Scientist: The target is a bacterial Fido domain-containing protein. What is the site like?

Colleague: It is a stretch of helices and loops, with aromatic and aliphatic side chains alongside several arginines. The structures and effects discussed here all come from computation, not from experiment.

Scientist: The target sequence is: MLISGAGHIPPPAERVLEKMEAFFRWYGAARGALHPVEFAARVHADFVNIHPFKDGNGRTARLIMNFELMRAGFPTVIVPVDARPDYYRNLDIAATQGDYLPFVMQIAELAQKSFAPYWALLGE

The starting minibinder, 79 residues long, is: MKIKLFINRDVTKEQLAGMEELRKDLDIPGSIDVDFWDDEKTGDLFVIYSDKADEQTKKNIKLLYRKIAKLYGQKVEIN

A model of the two together, with the target as the first chain:
């Protein structure tokens, strides 16, 4: 395992442009088609896996994920320090196995915790 | 580098609190600072990236936000 967010090996620099083009094709097709939380999480996971920057990939991915959550009316989601081991493991599962479900579930749970006081108010 | 974004302007208290936590999560020495600026008419979000990023990374950041804005039929301002 060499670099976080990209499974074991990030793409070579010449391949990054090709992967970013495919990423935007998927982005355009998937927005509005997937549940917003799943969409935002997959945007994050794929961005960090491509690793287009020398630094700031994780922070940029979290920013774009939260941008999409906010556009869909969800609260922002922060991965707390004690959840970071699961966060990295779930991103690695997405990158190496193509299985986004653990990461999507983690983000959904964090978003649900942010909604808890709001749901209490909406009880009537 | 400063990038002006458009988001839904009906920001809740919970989203505002989350934006402050997001700013703290992003405010690590390196490549990304997040600053929130509320234009009196639009309340736009600005993203500021550090000068420490190399030129190719800066180009890729600009491309990223231009492509996202295009998907939503929006214009993006980058300074």

Each step alters the template, meaning the best design so far. The first makes G to H at position 18, I to S at 32 and L to Y at 71. G18's backbone hydrogen-bonds to target T76, I32 touches target G56, and L71 rests against target Y27, G28 and R31. Would this hurt binding?

Colleague: Yes, it's predicted to hurt badly. No reliable bound arrangement emerges, so there are no new contacts to show which change is responsible.

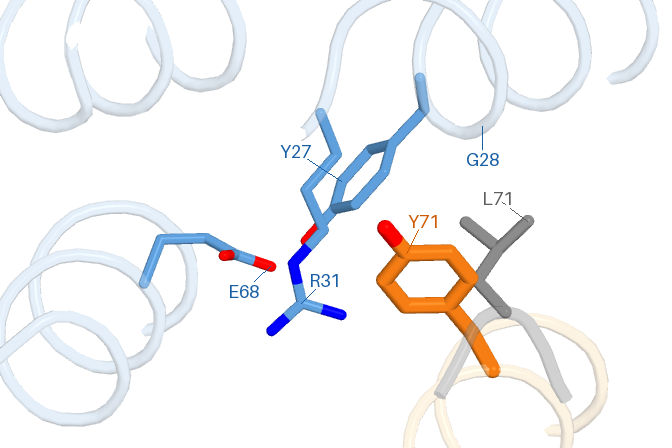
L to Y at position 71, with the old side chain gray, the new one orange, and target Y27, G28, R31 and E68 blue. These views use one predicted model apiece and draw its polar contacts as dashes; the text follows the consensus of the predictions, so the two can differ.

Scientist: Does affinity improve with I to V at position 7, K to T at 67 and L to I at 71? I7 touches target F67 and M70, K67 lies on target F24, and L71 on target Y27.

Colleague: No, predicted affinity drops sharply, and the binder's placement is uncertain. Threonine and isoleucine branch close to the backbone, which may suit the binder's second helix poorly.

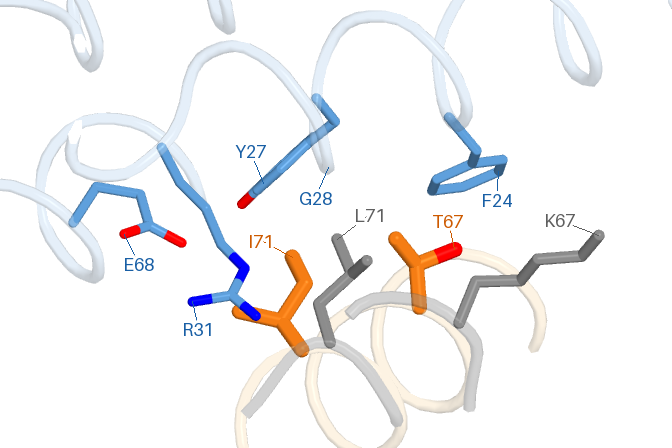
L to I at position 71 and K to T at 67, overlaid on the template's pose near target F24, Y27 and R31.

Scientist: M19 contacts target M70, S31 grazes target D55 and R59, and K67 meets target F24. With M to F at position 19, S to G at 31 and K to E at 67, would the binder hold more firmly?

Colleague: No, far less firmly in the prediction, with no dependable pose. Glutamate may cover target F24 less well than lysine's long chain, though either other change could matter.

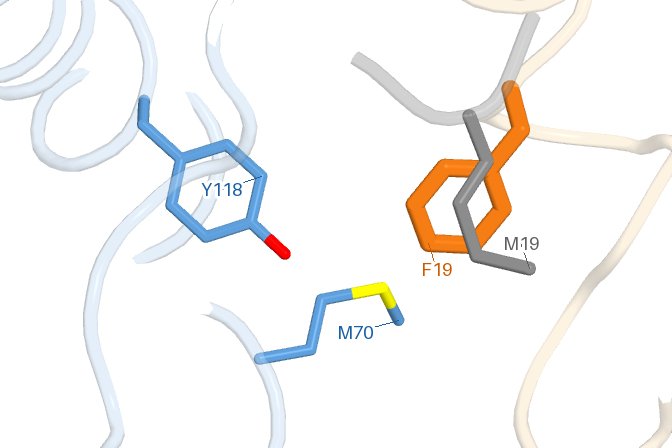
M to F at position 19, near target M70 and Y118.

Scientist: How would you describe the impact of M to F at position 19, D to E at 25 and Y to R at 72? M19 touches target M70, D25 forms salt bridges with target R62 and R84, and Y72 hydrogen-bonds to target E68 while leaning on target R31 and R71.

Colleague: Strongly negative, most likely. The modelled complex is unreliable, but placing an arginine beside two target arginines could cause repulsion.

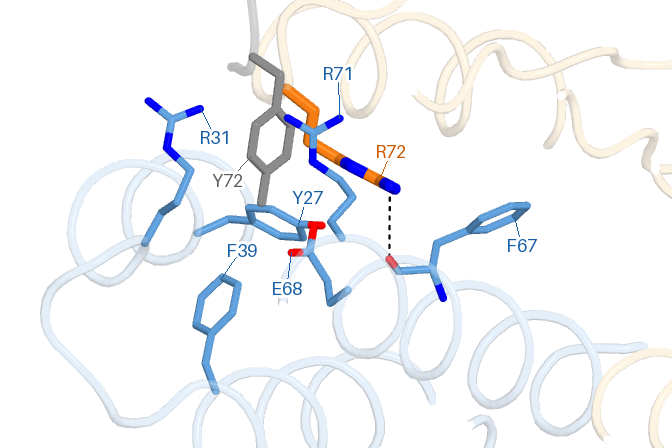
Y to R at position 72, near target R31, E68 and R71.

Scientist: What's the likely effect of L to Y at position 22 and K to I at 67? L22 nestles against target N66 and I78, and K67 against target F24.

Colleague: A large predicted loss in binding, with no clear placement. Tyrosine may be too bulky for the leucine's space, or the lysine may be missed.

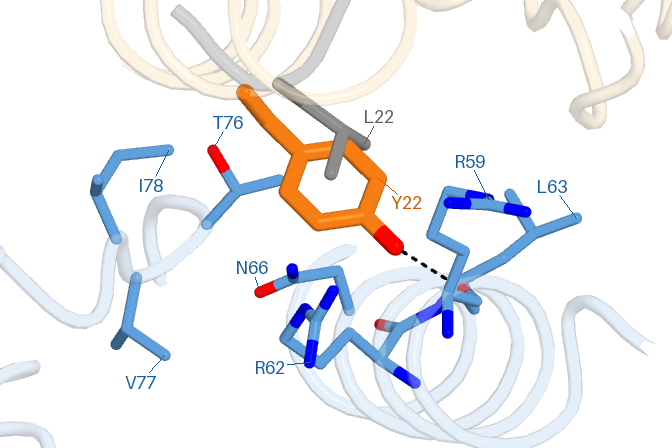
L to Y at position 22, near target L63, N66 and I78.

Scientist: Categorise L to V at position 22 with D to H at 54: affinity-enhancing, reducing or neutral. L22 contacts target N66 and I78, and D54 makes a salt bridge with target K54.

Colleague: Strongly affinity-reducing, as computed. The pose is too uncertain to read, but valine has less reach and histidine lacks the negative charge, so both contacts could suffer. The starting design is still the template.

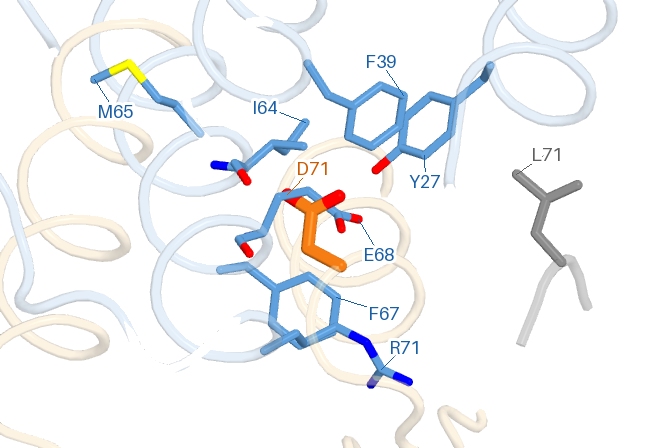
L to D at position 71, overlaid on the template's pose near target Y27, E68 and R71.

Scientist: One step belongs just before that pair: G to Y at position 18, L to Y at 26 and L to D at 71. G18 bonds to target T76, L26 touches target R59 and L63, and L71 covers target Y27 and G28. Would that hurt binding?

Colleague: Yes, it's also predicted to hurt greatly, leaving no trustworthy pose. Aspartate is probably a poor substitute for leucine against an aromatic ring, and the two tyrosines may crowd the interface. Like the valine and histidine that follow them, these changes are dropped.

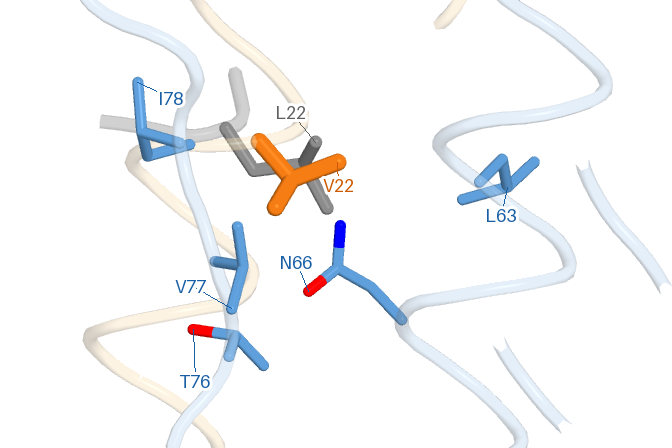
L to V at position 22, near target L63, N66 and I78.

Scientist: Does affinity improve with I to S at position 7, R to M at 9 and D to I at 38? I7 sits on target F67 and M70, while R9 and D38 have no lasting target contact.

Colleague: Yes, predicted affinity improves greatly, and this becomes the template. S7 makes no stable contact, M9 brushes target F67, M70 and R71, and I38 just reaches target M70. Elsewhere, binder S31 gains a backbone hydrogen bond to target D55. Replacing two charges with nonpolar groups near a hydrophobic patch may help, but such light contacts don't fully explain the gain, and no single change can take the credit.

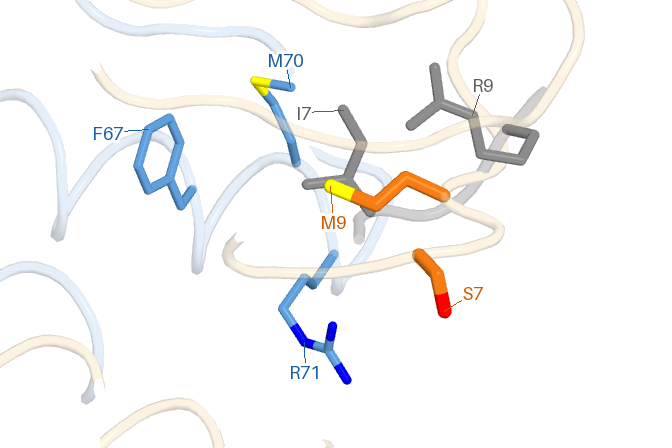
R to M at position 9 and I to S at 7, near target F67, M70 and R71.

Scientist: Would it hold more firmly with L to V at position 45, D to N at 54 and I to V at 68? L45 touches target F67, D54 touches target K54, and I68 meets target Y27 and I64.

Colleague: No, far less firmly, as modelled, and without a credible pose. The two shorter side chains may leave gaps in the hydrophobic contact, while asparagine removes a charge beside the target's lysine.

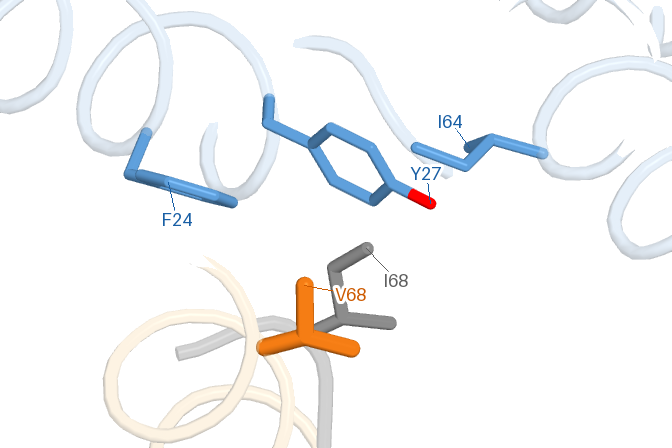
I to V at position 68, near target F24, Y27 and I64.

Scientist: What impact would Y to I at position 49 and L to Y at 71 have? Y49 hydrogen-bonds to target T60, and L71 lies on target Y27 and G28, with a backbone bond to target R31.

Colleague: A strongly negative one is predicted. Y71 keeps those contacts and adds a hydrogen bond to the backbone of target F24, but I49 loses hold of target T60. Binder S31 and I32 also each lose a hydrogen bond. Those losses may outweigh anything the new tyrosine offers.

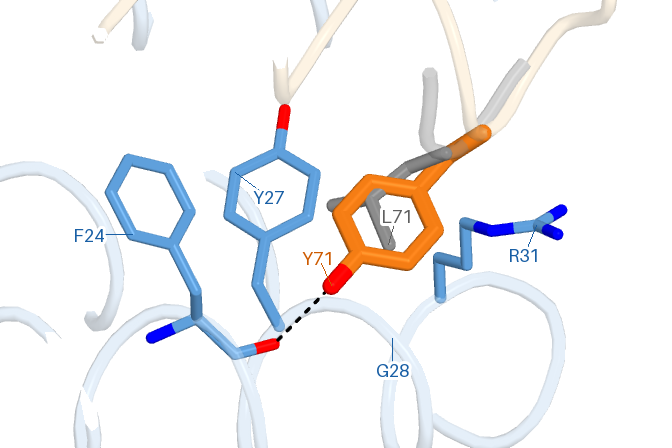
L to Y at position 71, near target F24, Y27, G28 and R31.

Scientist: What's the likely effect of I to N at position 28 and L to A at 71? I28 leans on target R59, and L71 on target Y27 and G28.

Colleague: A loss in binding is expected. N28 makes a backbone hydrogen bond to target R59 in place of the packing, and A71 still touches target Y27 but no longer G28. Reduced nonpolar contact is a plausible cause.

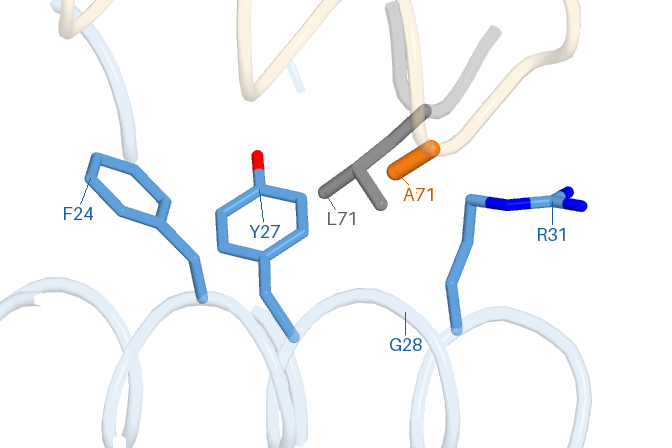
L to A at position 71, near target Y27, G28 and R31.

Scientist: How would you categorise Q to W at position 15 with I to W at 68? Q15 hydrogen-bonds to the backbone of target M70 and F74, and I68 fits against target Y27 and I64.

Colleague: Strongly affinity-reducing, by prediction. W15 rests on target F67 and M70 but lacks both hydrogen bonds. W68 spreads over target F24, Y27, L63, I64 and F67, and bonds to Y27. Touching more need not mean fitting better: the lost bonds or the added bulk may cost more than the rings provide.

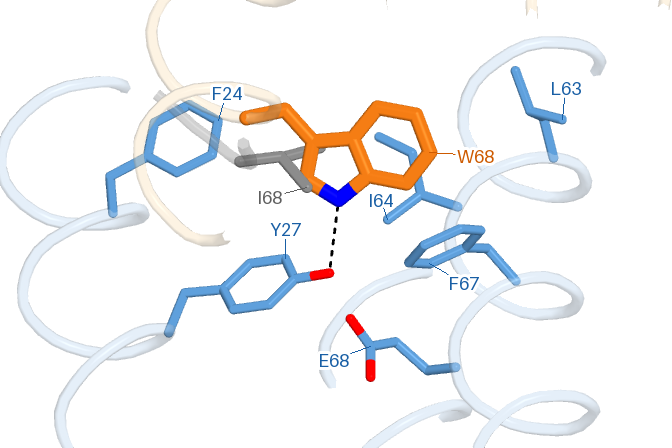
I to W at position 68, near target F24, Y27, L63, I64 and F67.

Scientist: Would I to W at position 28, S to M at 31 and Y to F at 49 hurt binding? I28 contacts target R59, while S31 and Y49 hydrogen-bond to target D55 and T60, respectively.

Colleague: Yes, it's predicted to hurt a great deal. W28 only skims target R59 and R62, M31 touches target D55 without bonding, and F49 has no persistent contact. Removing two bonding hydroxyls probably contributes.

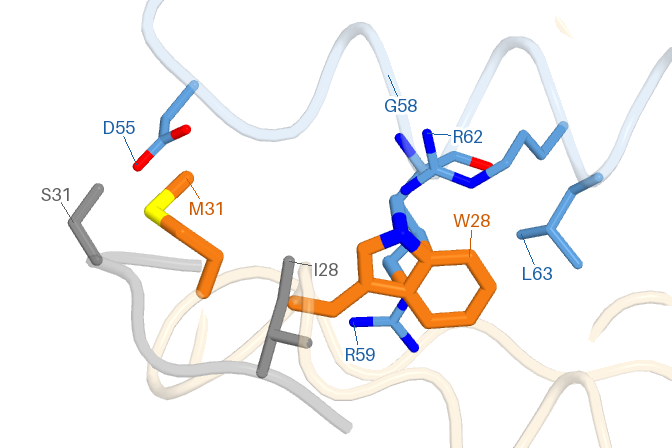
I to W at position 28 and S to M at 31, near target D55, R59 and R62.

Scientist: Does Q to I at position 15 with Y to F at 49 improve affinity? Again, Q15 bonds to the backbone of target M70 and F74, and Y49 to target T60.

Colleague: No, computed affinity falls steeply. I15 still touches target M70, but all those hydrogen bonds are gone. Each variant lacking Y49 fares much worse, suggesting its hydroxyl matters, although none changes it alone.

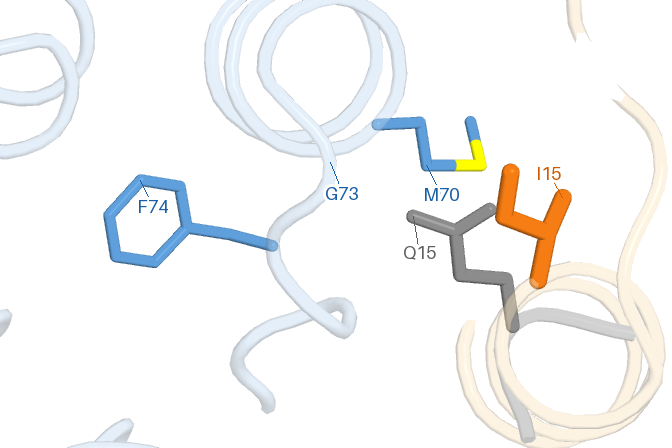
Q to I at position 15, near target M70, G73 and F74.

Scientist: With D to I at position 27 and I to E at 28, would the binder hold more firmly? D27 has no regular target partner, and I28 rests on target R59.

Colleague: Yes, more firmly, according to the prediction, and this becomes the template. E28 still lies against target R59 and adds a salt bridge, while binder L26 and S31 gain hydrogen bonds to the same arginine. Charge pairing is the likely reason, though I27, which makes no sustained contact, could influence the loop's shape.

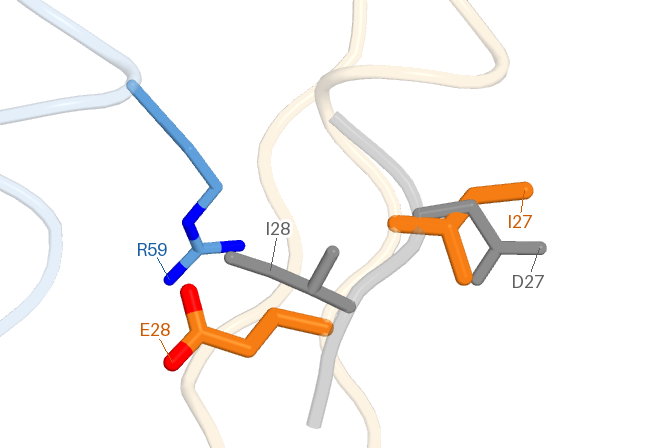
I to E at position 28 and D to I at 27, near target R59.

Scientist: How would you describe the impact of I to M at position 68 and L to V at 71? I68 touches target Y27 and I64, and L71 touches target Y27 and G28, with a backbone bond to target R31.

Colleague: Negligible for predicted binding, so the template stays. M68 additionally reaches target F24. V71 sits against target Y27 and R31 but loses the glycine contact and the backbone bond. The gains and losses may cancel.

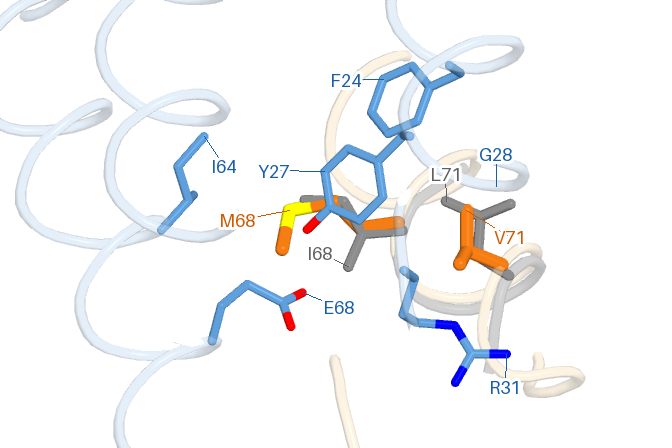
L to V at position 71 and I to M at 68, near target F24, Y27, R31 and I64.

Scientist: Which design is best overall?

Colleague: The one carrying S7, M9, I27, E28 and I38, which is predicted to bind far better than the start, with a confidently modelled interface. Its sequence is: MKIKLFSNMDVTKEQLAGMEELRKDLIEPGSIDVDFWIDEKTGDLFVIYSDKADEQTKKNIKLLYRKIAKLYGQKVEIN

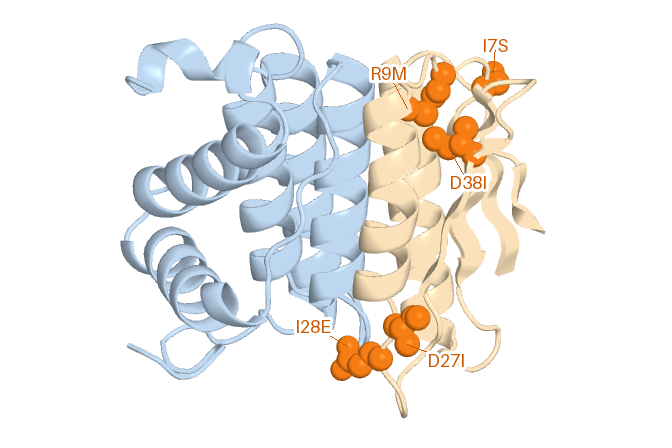
The whole final complex, with the target pale blue, the binder pale orange, and side chains that differ from the start as orange spheres.

Scientist: So what does this target want from a binder?

Colleague: The predictions favor hydrophobic contacts bordered by well-matched polar groups. Binder L64, I68 and L71 cover the surface around target F24, Y27 and I64, with K67 also lying on target F24. Binder F36, L45 and V47 meet target F67, and L22 meets target I78. Nonpolar residues at binder positions 9 and 38 are favored together with serine at 7.

For polar contacts, the predictions favor acids at binder positions 25 and 28, facing target R62, R84 and R59. They also favor keeping Q15 for the target backbone, and the hydroxyls of S31, Y49 and Y72 for target D55, T60 and E68.

They disfavor combinations that remove those hydrogen bonds, add bulky rings at occupied positions, replace K67 or markedly trim the hydrophobic contacts, although methionine at 68 with valine at 71 is tolerated. Since every step combines changes, each preference for a single position remains an inference.